User: The target is an adenylyltransferase/cytidyltransferase family protein from Myroides.

Target sequence: MKTGITFIAFDHLHAGYISMLEEAKSQCDYLIVGLQTNPNNKKDYKVLTPKSLVERYIQLNACKYVDEIVPYITDQDLEDIMCSFNIDVRIIGEEYKGKNFTAKSYCLKKGIEIYYNKR

Starting nanobody, numbered sequentially: QVQLVESGGGLVQVGGSLRLSCVVSGSNVTFYTFGWYRQAPGKRREMVADINFFDLTNYAGSVKGRFTISRDNAKKTSYLQMNNVKPEDTGVYYCRLKFGGEYWGQGTQVTVSS

Predicted complex (target, then binder):
């Protein structure tokens, strides 16, 4: 079983995000989605409310491409998630191709595939 | 290694109550999504109840109003409270955890007798 992970922040799950998730799911058998709880500021998570996060969770959970959802707030939470699970492929937007991003060095060290999502 | 251990199964009279427990070991994270499934002899394993990290719950129609799923994150434990049990509740009860994949316990037998 090939396990993939992608990390997203969104207000509403519009068709662009669904298409991105479809492409991500095509790269694995089991897709984990990291749901950022504070989409506007990674360093300030006090804005998170259970209702807002719950609403975004419900939208994401209704997507047929998503097998598991995990919440995260900080870059450290993202790194902790990457270390805690057995990940085969990290899916990230193509705008990061040739750039650094959270846990990139961990992926390279562990031989985790990095797939650049075309959207 | 993530492991699940179910307990609390046994013999219970029709109309009685039983509480099952599922303890997670080998994990350092605090967000857990638990499910309880059951399998009667010769039948497929079926969902009984689940609970996510927001305490949102779902129940199979056959147990709704009689069973209650809960969790205690500090103890890394999920509970299934079984009330007003019926003969059709007989089977092996399995705990399932979603934690970067699916993990299953070995199961605990519940037998409902008249």
């Amino acid at each position: 079983m090939k396990t993939g992970i992608t990390f997203i922040a969104f207000d509403h799950l519009h068709a662009g995000y669904i298409s991105m998730l479809e492409e991500a799911k095509s790269q694995c058998d089991y897709l984990i989605v990291g749901l950022q709880t504070n989409p506007n500021n990674k360093k300030d998570y006090k804005v998170l409310t259970p209702k807002s996060l719950v609403e975004r969770y419900i939208q994401l959970n209704a997507c047929k491409y998503v097998d598991e959802i995990v919440p995260y707030i900080t870059d450290q939470d993202l790194e902790d998630i990457m270390c805690s699970f057995n990940i085969d492929v990290r899916i990230i937007g193509e705008e990061y191709k040739g750039k650094n991003f959270t846990a990139k060095s961990y992926c390279l060290k562990k031989g985790i595939e990095i797939y650049y999502n075309k959207r | 290694q993530v492991q699940l251990v179910e307990s609390g199964g046994g013999l219970v009279q029709v109309g009685g109550s039983l509480r099952l427990s599922c303890v997670v070991s080998g994990s350092n994270v605090t967000f857990y999504t638990f499910g309880w499934y059951r399998q009667a002899p010769g039948k497929r394993r079926e969902m009984v109840a689940d609970i996510n990290f927001f305490d949102l719950t779902n129940y199979a129609g056959s147990v709704k109003g009689r069973f209650t799923i809960s969790r205690d994150n500090a103890k890394k434990t999920s509970y299934l409270q079984m009330n007003n049990v019926k003969p059709e509740d007989t089977g092996v009860y399995y705990c399932r955890l979603k934690f970067g994949g699916e993990y299953w316990g070995q199961g605990t037998q519940v037998t409902v007798s008249s």

Advisor: Every structure and binding outcome here is a prediction, with no experimental measurement behind it.

User: Does tyrosine in place of the binder's Gly101 impair binding?

Advisor: Yes, predicted binding is impaired. This CDR3 glycine hydrogen-bonds through its backbone to target Glu68. Tyrosine loses that bond and rests against target Asn86 as the nanobody shifts, and binder Lys98 lets go of target Asp67 and Glu68.

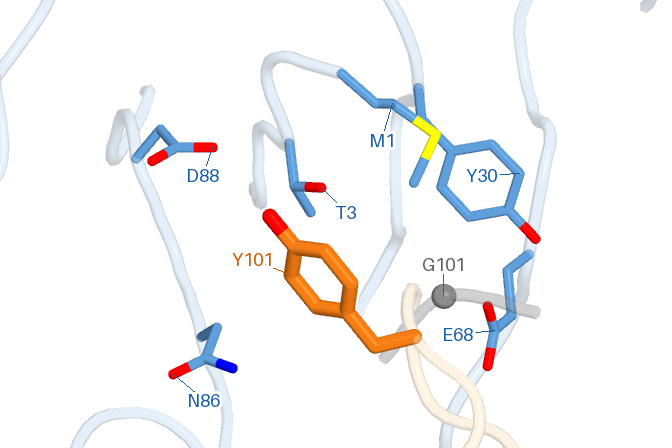
Tyrosine in place of Gly101 near target Glu68 and Asn86, with the old side chain gray, the new orange and target residues blue. Dashes in these pictures mark polar contacts in a single prediction; only those that persist from model to model count as bonds in the text.

User: With phenylalanine in place of Gly100, how well does it bind?

Advisor: Probably less well. Gly100 also makes a backbone bond to target Glu68, and the mutant has no reliable placement. There may be no room for a ring.

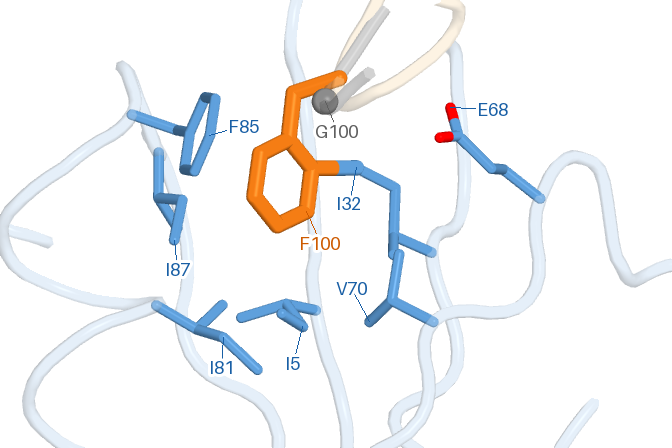
Phenylalanine in place of Gly100, with target Glu68, Val70 and Phe85.

User: I'm tempted to drop the mutant with phenylalanine in place of Lys98 and valine in place of Phe99. Would I miss a better binder?

Advisor: No, drop it; predicted binding declines sharply. Lys98 bonds to the backbone of target Asp67 and lies against Glu68, while Phe99 meets target Phe85. The mutant's position is uncertain, and either edit could be responsible.

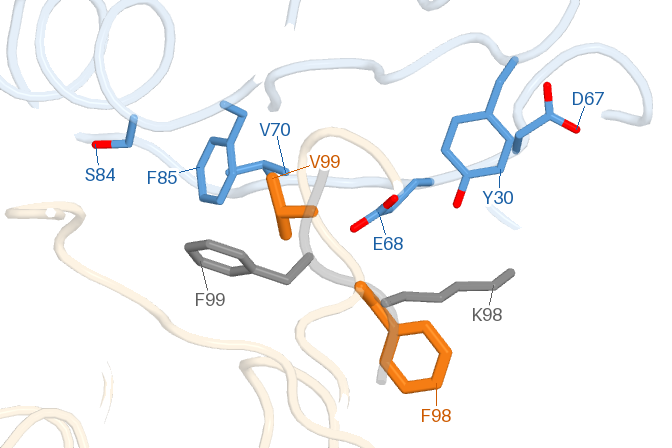
Phenylalanine in place of Lys98 and valine in place of Phe99, with target Asp67, Glu68 and Phe85.

User: Does leucine in place of Phe99 impair binding?

Advisor: Yes, it is predicted to. Leucine still meets target Phe85 and CDR1 gains contacts, but binder Asn52 loses target Tyr57. These changes don't clearly explain the decline. The starting design remains the current lead.

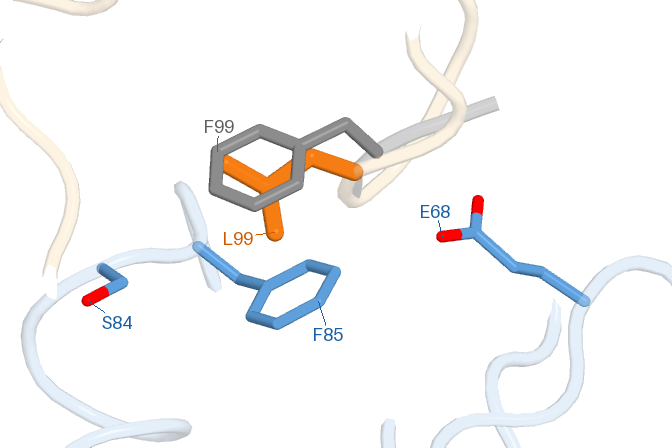
Leucine in place of Phe99, with target Glu68, Ser84 and Phe85.

User: How does it bind with valine in place of Phe53 and phenylalanine in place of Gly101?

Advisor: Probably far less well, with no dependable pose. Phe53, in CDR2, covers target Tyr57, Ile69 and Pro71. Shrinking it and crowding position 101 could both hurt.

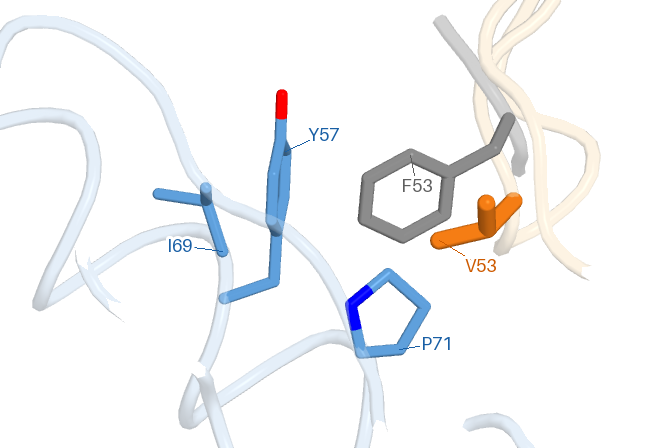
Valine in place of Phe53, with target Tyr57, Ile69 and Pro71.

User: Would skipping tyrosine in place of Phe54, paired with serine in place of Gly100, mean missing a better binder?

Advisor: No, expected binding falls steeply, and the mutant can't be placed reliably. Phe54 sits against target Leu53, Val54 and Tyr57, a greasy helical patch that may dislike a hydroxyl, but losing Gly100 could be enough.

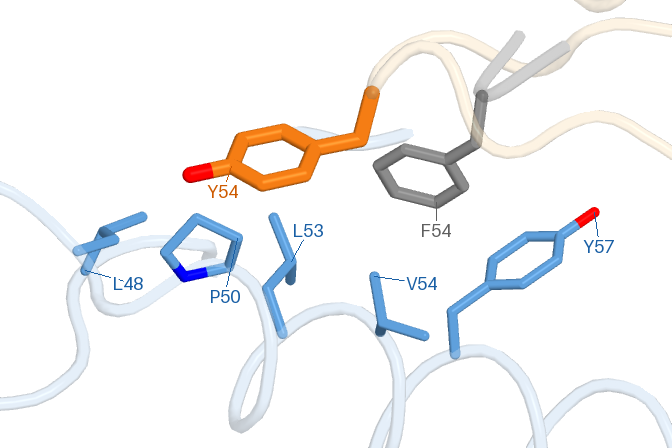
Tyrosine in place of Phe54, with target Leu53, Val54 and Tyr57.

User: Does tryptophan in place of Phe53 impair binding?

Advisor: No, it improves predicted binding. Tryptophan keeps target Tyr57, Ile69 and Pro71, adds Thr37, Leu53 and Val70, and hydrogen-bonds to the Ile69 backbone. Its broader ring and NH donor plausibly suit a hydrophobic surface with an available carbonyl. This becomes the current lead.

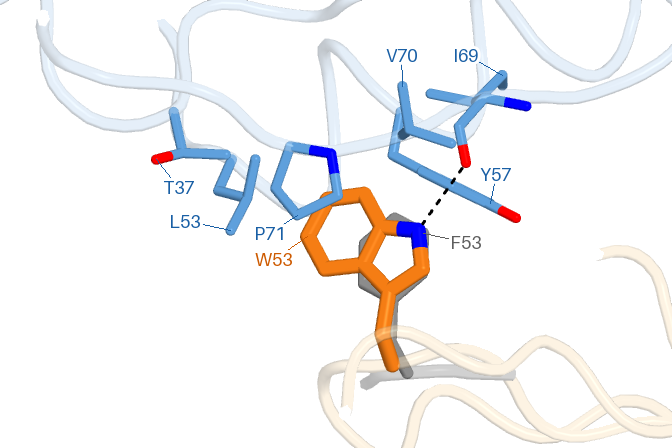
Tryptophan in place of Phe53, with target Tyr57, Ile69, Val70 and Pro71.

User: How does that lead bind with glycine in place of Asp55 and arginine in place of Phe99?

Advisor: Probably much worse, without a trustworthy pose. Asp55 has no stable contact, whereas Phe99 meets target Phe85 and now makes a backbone bond to Glu68. Charge may suit that spot poorly, though the glycine could also loosen CDR2.

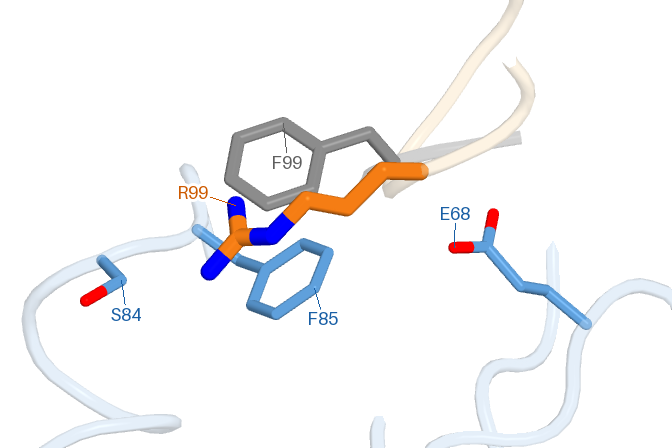
Arginine in place of Phe99, with target Glu68, Ser84 and Phe85.

User: If I drop leucine in place of Phe54, do I miss a better binder?

Advisor: No, it should bind about the same. Leucine covers the same target Leu53, Val54 and Tyr57, so a ring seems unnecessary. The current lead keeps Phe54.

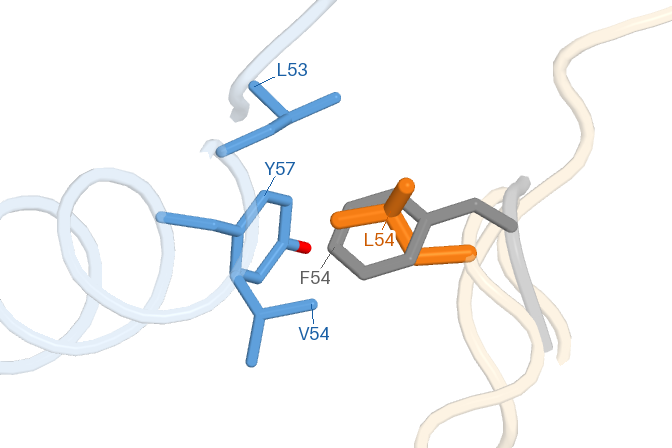
Leucine in place of Phe54, with target Leu53, Val54 and Tyr57.

User: Does arginine in place of Gly100 impair binding?

Advisor: Yes, severely, in the prediction. No convincing pose remains to preserve the backbone bond to target Glu68. With phenylalanine also unfavorable, lack of space is a likelier cause than charge.

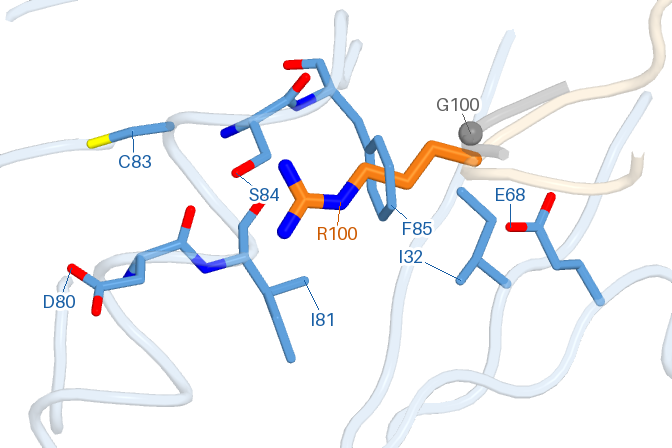
Arginine in place of Gly100, laid onto the earlier design's pose, with target Glu68, Ile81 and Phe85.

User: What about binding with methionine in place of Phe54 and isoleucine in place of Glu102?

Advisor: It is probably better than before. Methionine keeps the same helical patch, and isoleucine takes over the contact with target Tyr30, perhaps a better match for that ring than a carboxylate. Binder Asn52 gains a hydrogen bond to target Tyr57, though Trp53 loses target Thr37 and Leu53. Neither edit can be credited alone; both enter the current lead.

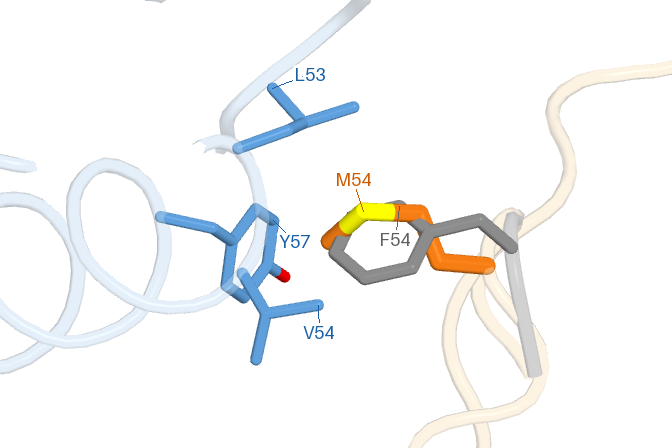
Methionine in place of Phe54, with target Leu53, Val54 and Tyr57.

User: I'm tempted to drop arginine in place of Gly101. Would I miss a better binder?

Advisor: No, predicted binding declines greatly. The backbone bond to target Glu68 disappears, and arginine only grazes target Met1, Tyr30 and Glu68, despite the chance to pair opposite charges.

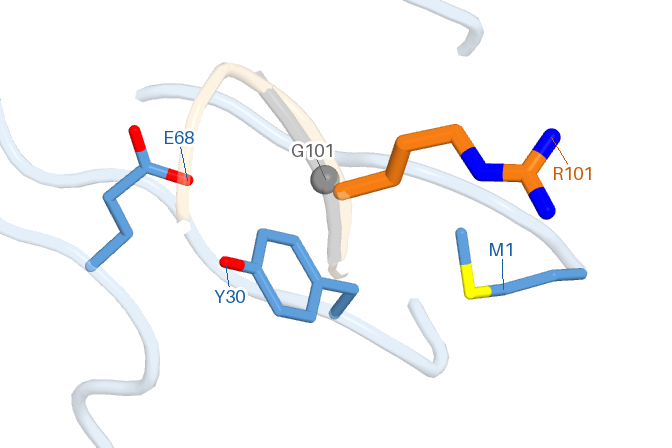
Arginine in place of Gly101, with target Met1, Tyr30 and Glu68.

User: Does tyrosine in place of Trp53 impair binding?

Advisor: Yes, modelled binding is badly impaired. Tyrosine retains only target Pro71, losing Tyr57, Val70 and Ile69 along with the hydrogen bond. Being aromatic is apparently not enough.

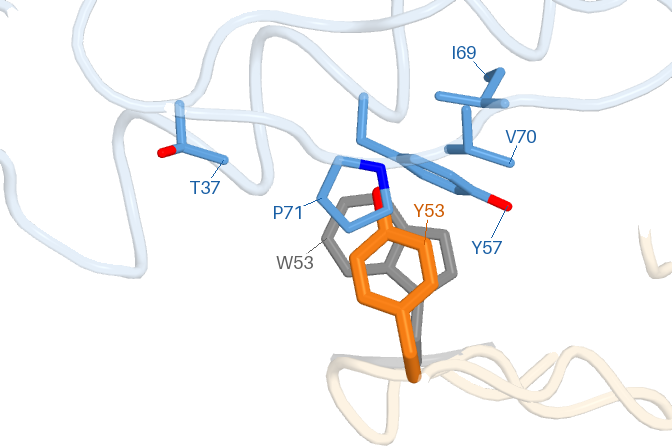
Tyrosine in place of Trp53, with target Tyr57, Ile69, Val70 and Pro71.

User: With glutamate in place of Gly101, how well does it bind?

Advisor: Probably far less well. The bond to target Glu68 goes, glutamate just brushes target Asn86, and the nanobody shifts, pulling binder Asn52 off target Tyr57. Aromatic, positive and negative replacements all lose out, suggesting a need for glycine's small size or flexibility.

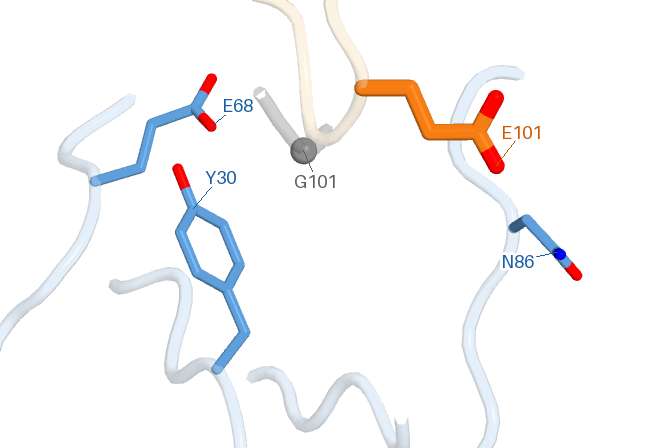
Glutamate in place of Gly101, with target Tyr30, Glu68 and Asn86.

User: Would leaving out phenylalanine in place of Lys98, together with alanine in place of Gly100, cost me a better binder?

Advisor: No, expected binding drops sharply, and the pose is unresolved. Phenylalanine lacks lysine's amine for bonding to target Asp67, and even a methyl might crowd position 100. Their effects can't be separated.

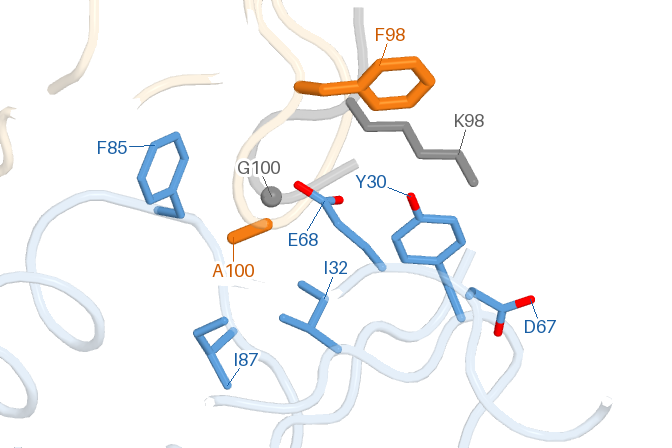
Phenylalanine in place of Lys98 and alanine in place of Gly100, with target Asp67, Glu68 and Phe85.

User: Does leucine in place of Met54 impair binding?

Advisor: No, predicted binding is left intact. Both hydrophobic side chains cover target Leu53, Val54 and Tyr57. Methionine stays.

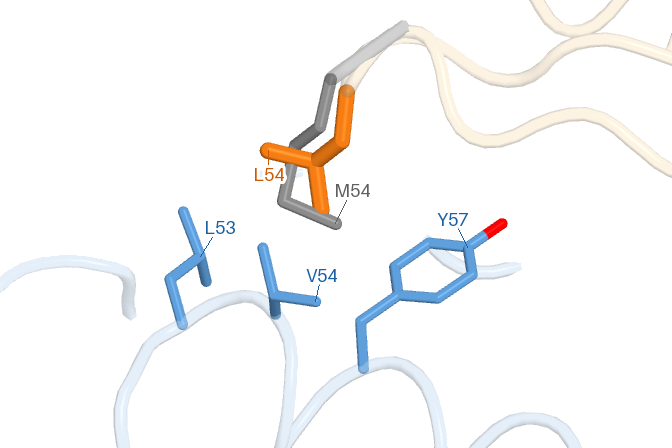
Leucine in place of Met54, with target Leu53, Val54 and Tyr57.

User: How does the current lead bind with leucine in place of Phe99?

Advisor: Probably better than before. Leucine keeps target Phe85 and the backbone bond to Glu68, while binder Trp53 regains target Leu53. The same edit hurt the starting design, so its value appears to depend on the intervening edits, though the contacts don't show why. It joins the current lead.

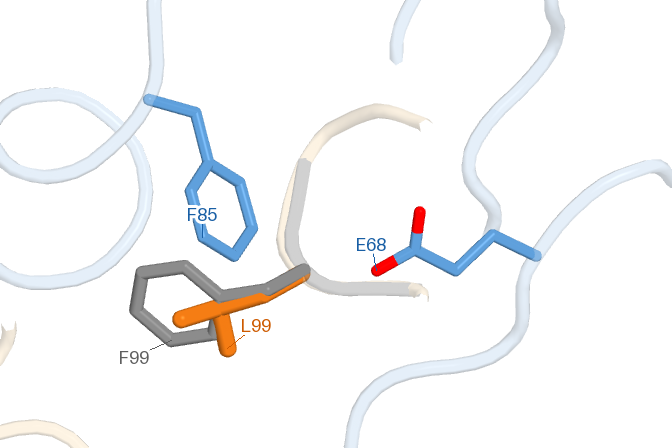
Leucine in place of Phe99, with target Glu68 and Phe85.

User: Suppose I drop glycine in place of Trp53 combined with glutamine in place of Leu99. Do I miss a better binder?

Advisor: No, predicted binding is far weaker. Glycine holds none of tryptophan's contacts, and glutamine only skims target Glu68 and Phe85. Both edits remove hydrophobic packing, so either or both may matter.

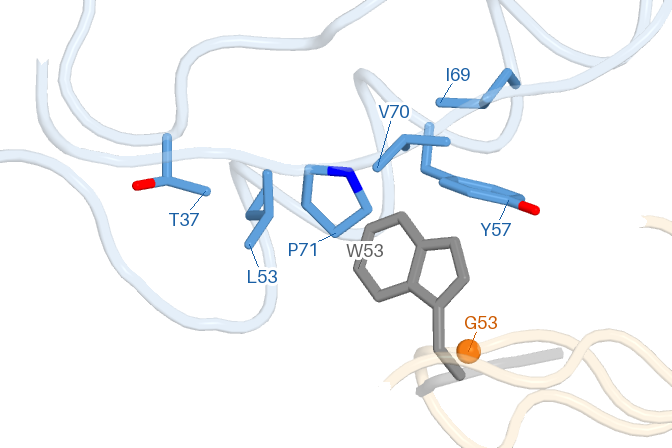
Glycine in place of Trp53, with target Tyr57, Ile69, Val70 and Pro71.

User: Does phenylalanine in place of Met54 impair binding?

Advisor: No, it is expected to bind about as well. It covers the same three target residues, and the current lead keeps methionine. This hints that Ile102 drove the gain when the two arrived together.

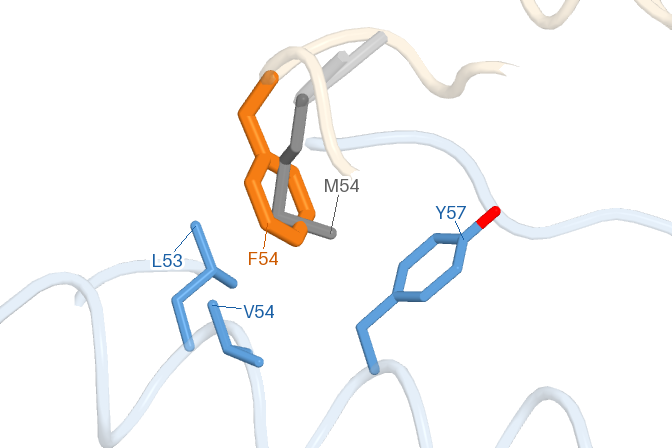
Phenylalanine in place of Met54, with target Leu53, Val54 and Tyr57.

User: Which design comes out best?

Advisor: The one carrying Trp53, Met54, Leu99 and Ile102. It is predicted to bind far better than the start, with a confidently modelled interface.

Final sequence: QVQLVESGGGLVQVGGSLRLSCVVSGSNVTFYTFGWYRQAPGKRREMVADINWMDLTNYAGSVKGRFTISRDNAKKTSYLQMNNVKPEDTGVYYCRLKLGGIYWGQGTQVTVSS

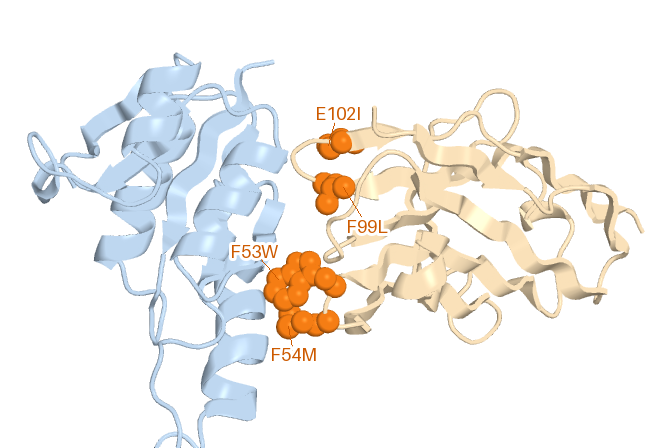
The final complex, with the target pale blue, the binder pale orange and side chains that differ from the start as orange spheres.

User: What does this target want from a binder?

Advisor: The predictions favor hydrophobic packing on either side of a closely fitted backbone. In CDR2, that means tryptophan at 53, spanning target Tyr57 to Pro71 and bonding to the Ile69 backbone. Methionine, leucine or phenylalanine serves at 54, with Asn52 bonding to target Tyr57. In CDR1, Phe31 adds packing on target Val70, Pro71 and Phe85.

In CDR3, they favor glycines at 100 and 101, whose backbones join that of residue 99 in bonding to target Glu68. Position 99 suits a hydrophobe against target Phe85, leucine in this final setting, and isoleucine at 102 appears to suit target Tyr30. Lys98 is worth keeping for target Asp67 and Glu68, although it is never changed alone.

They argue against replacing either glycine or shrinking Trp53 and, less firmly, against polar or charged side chains at 99.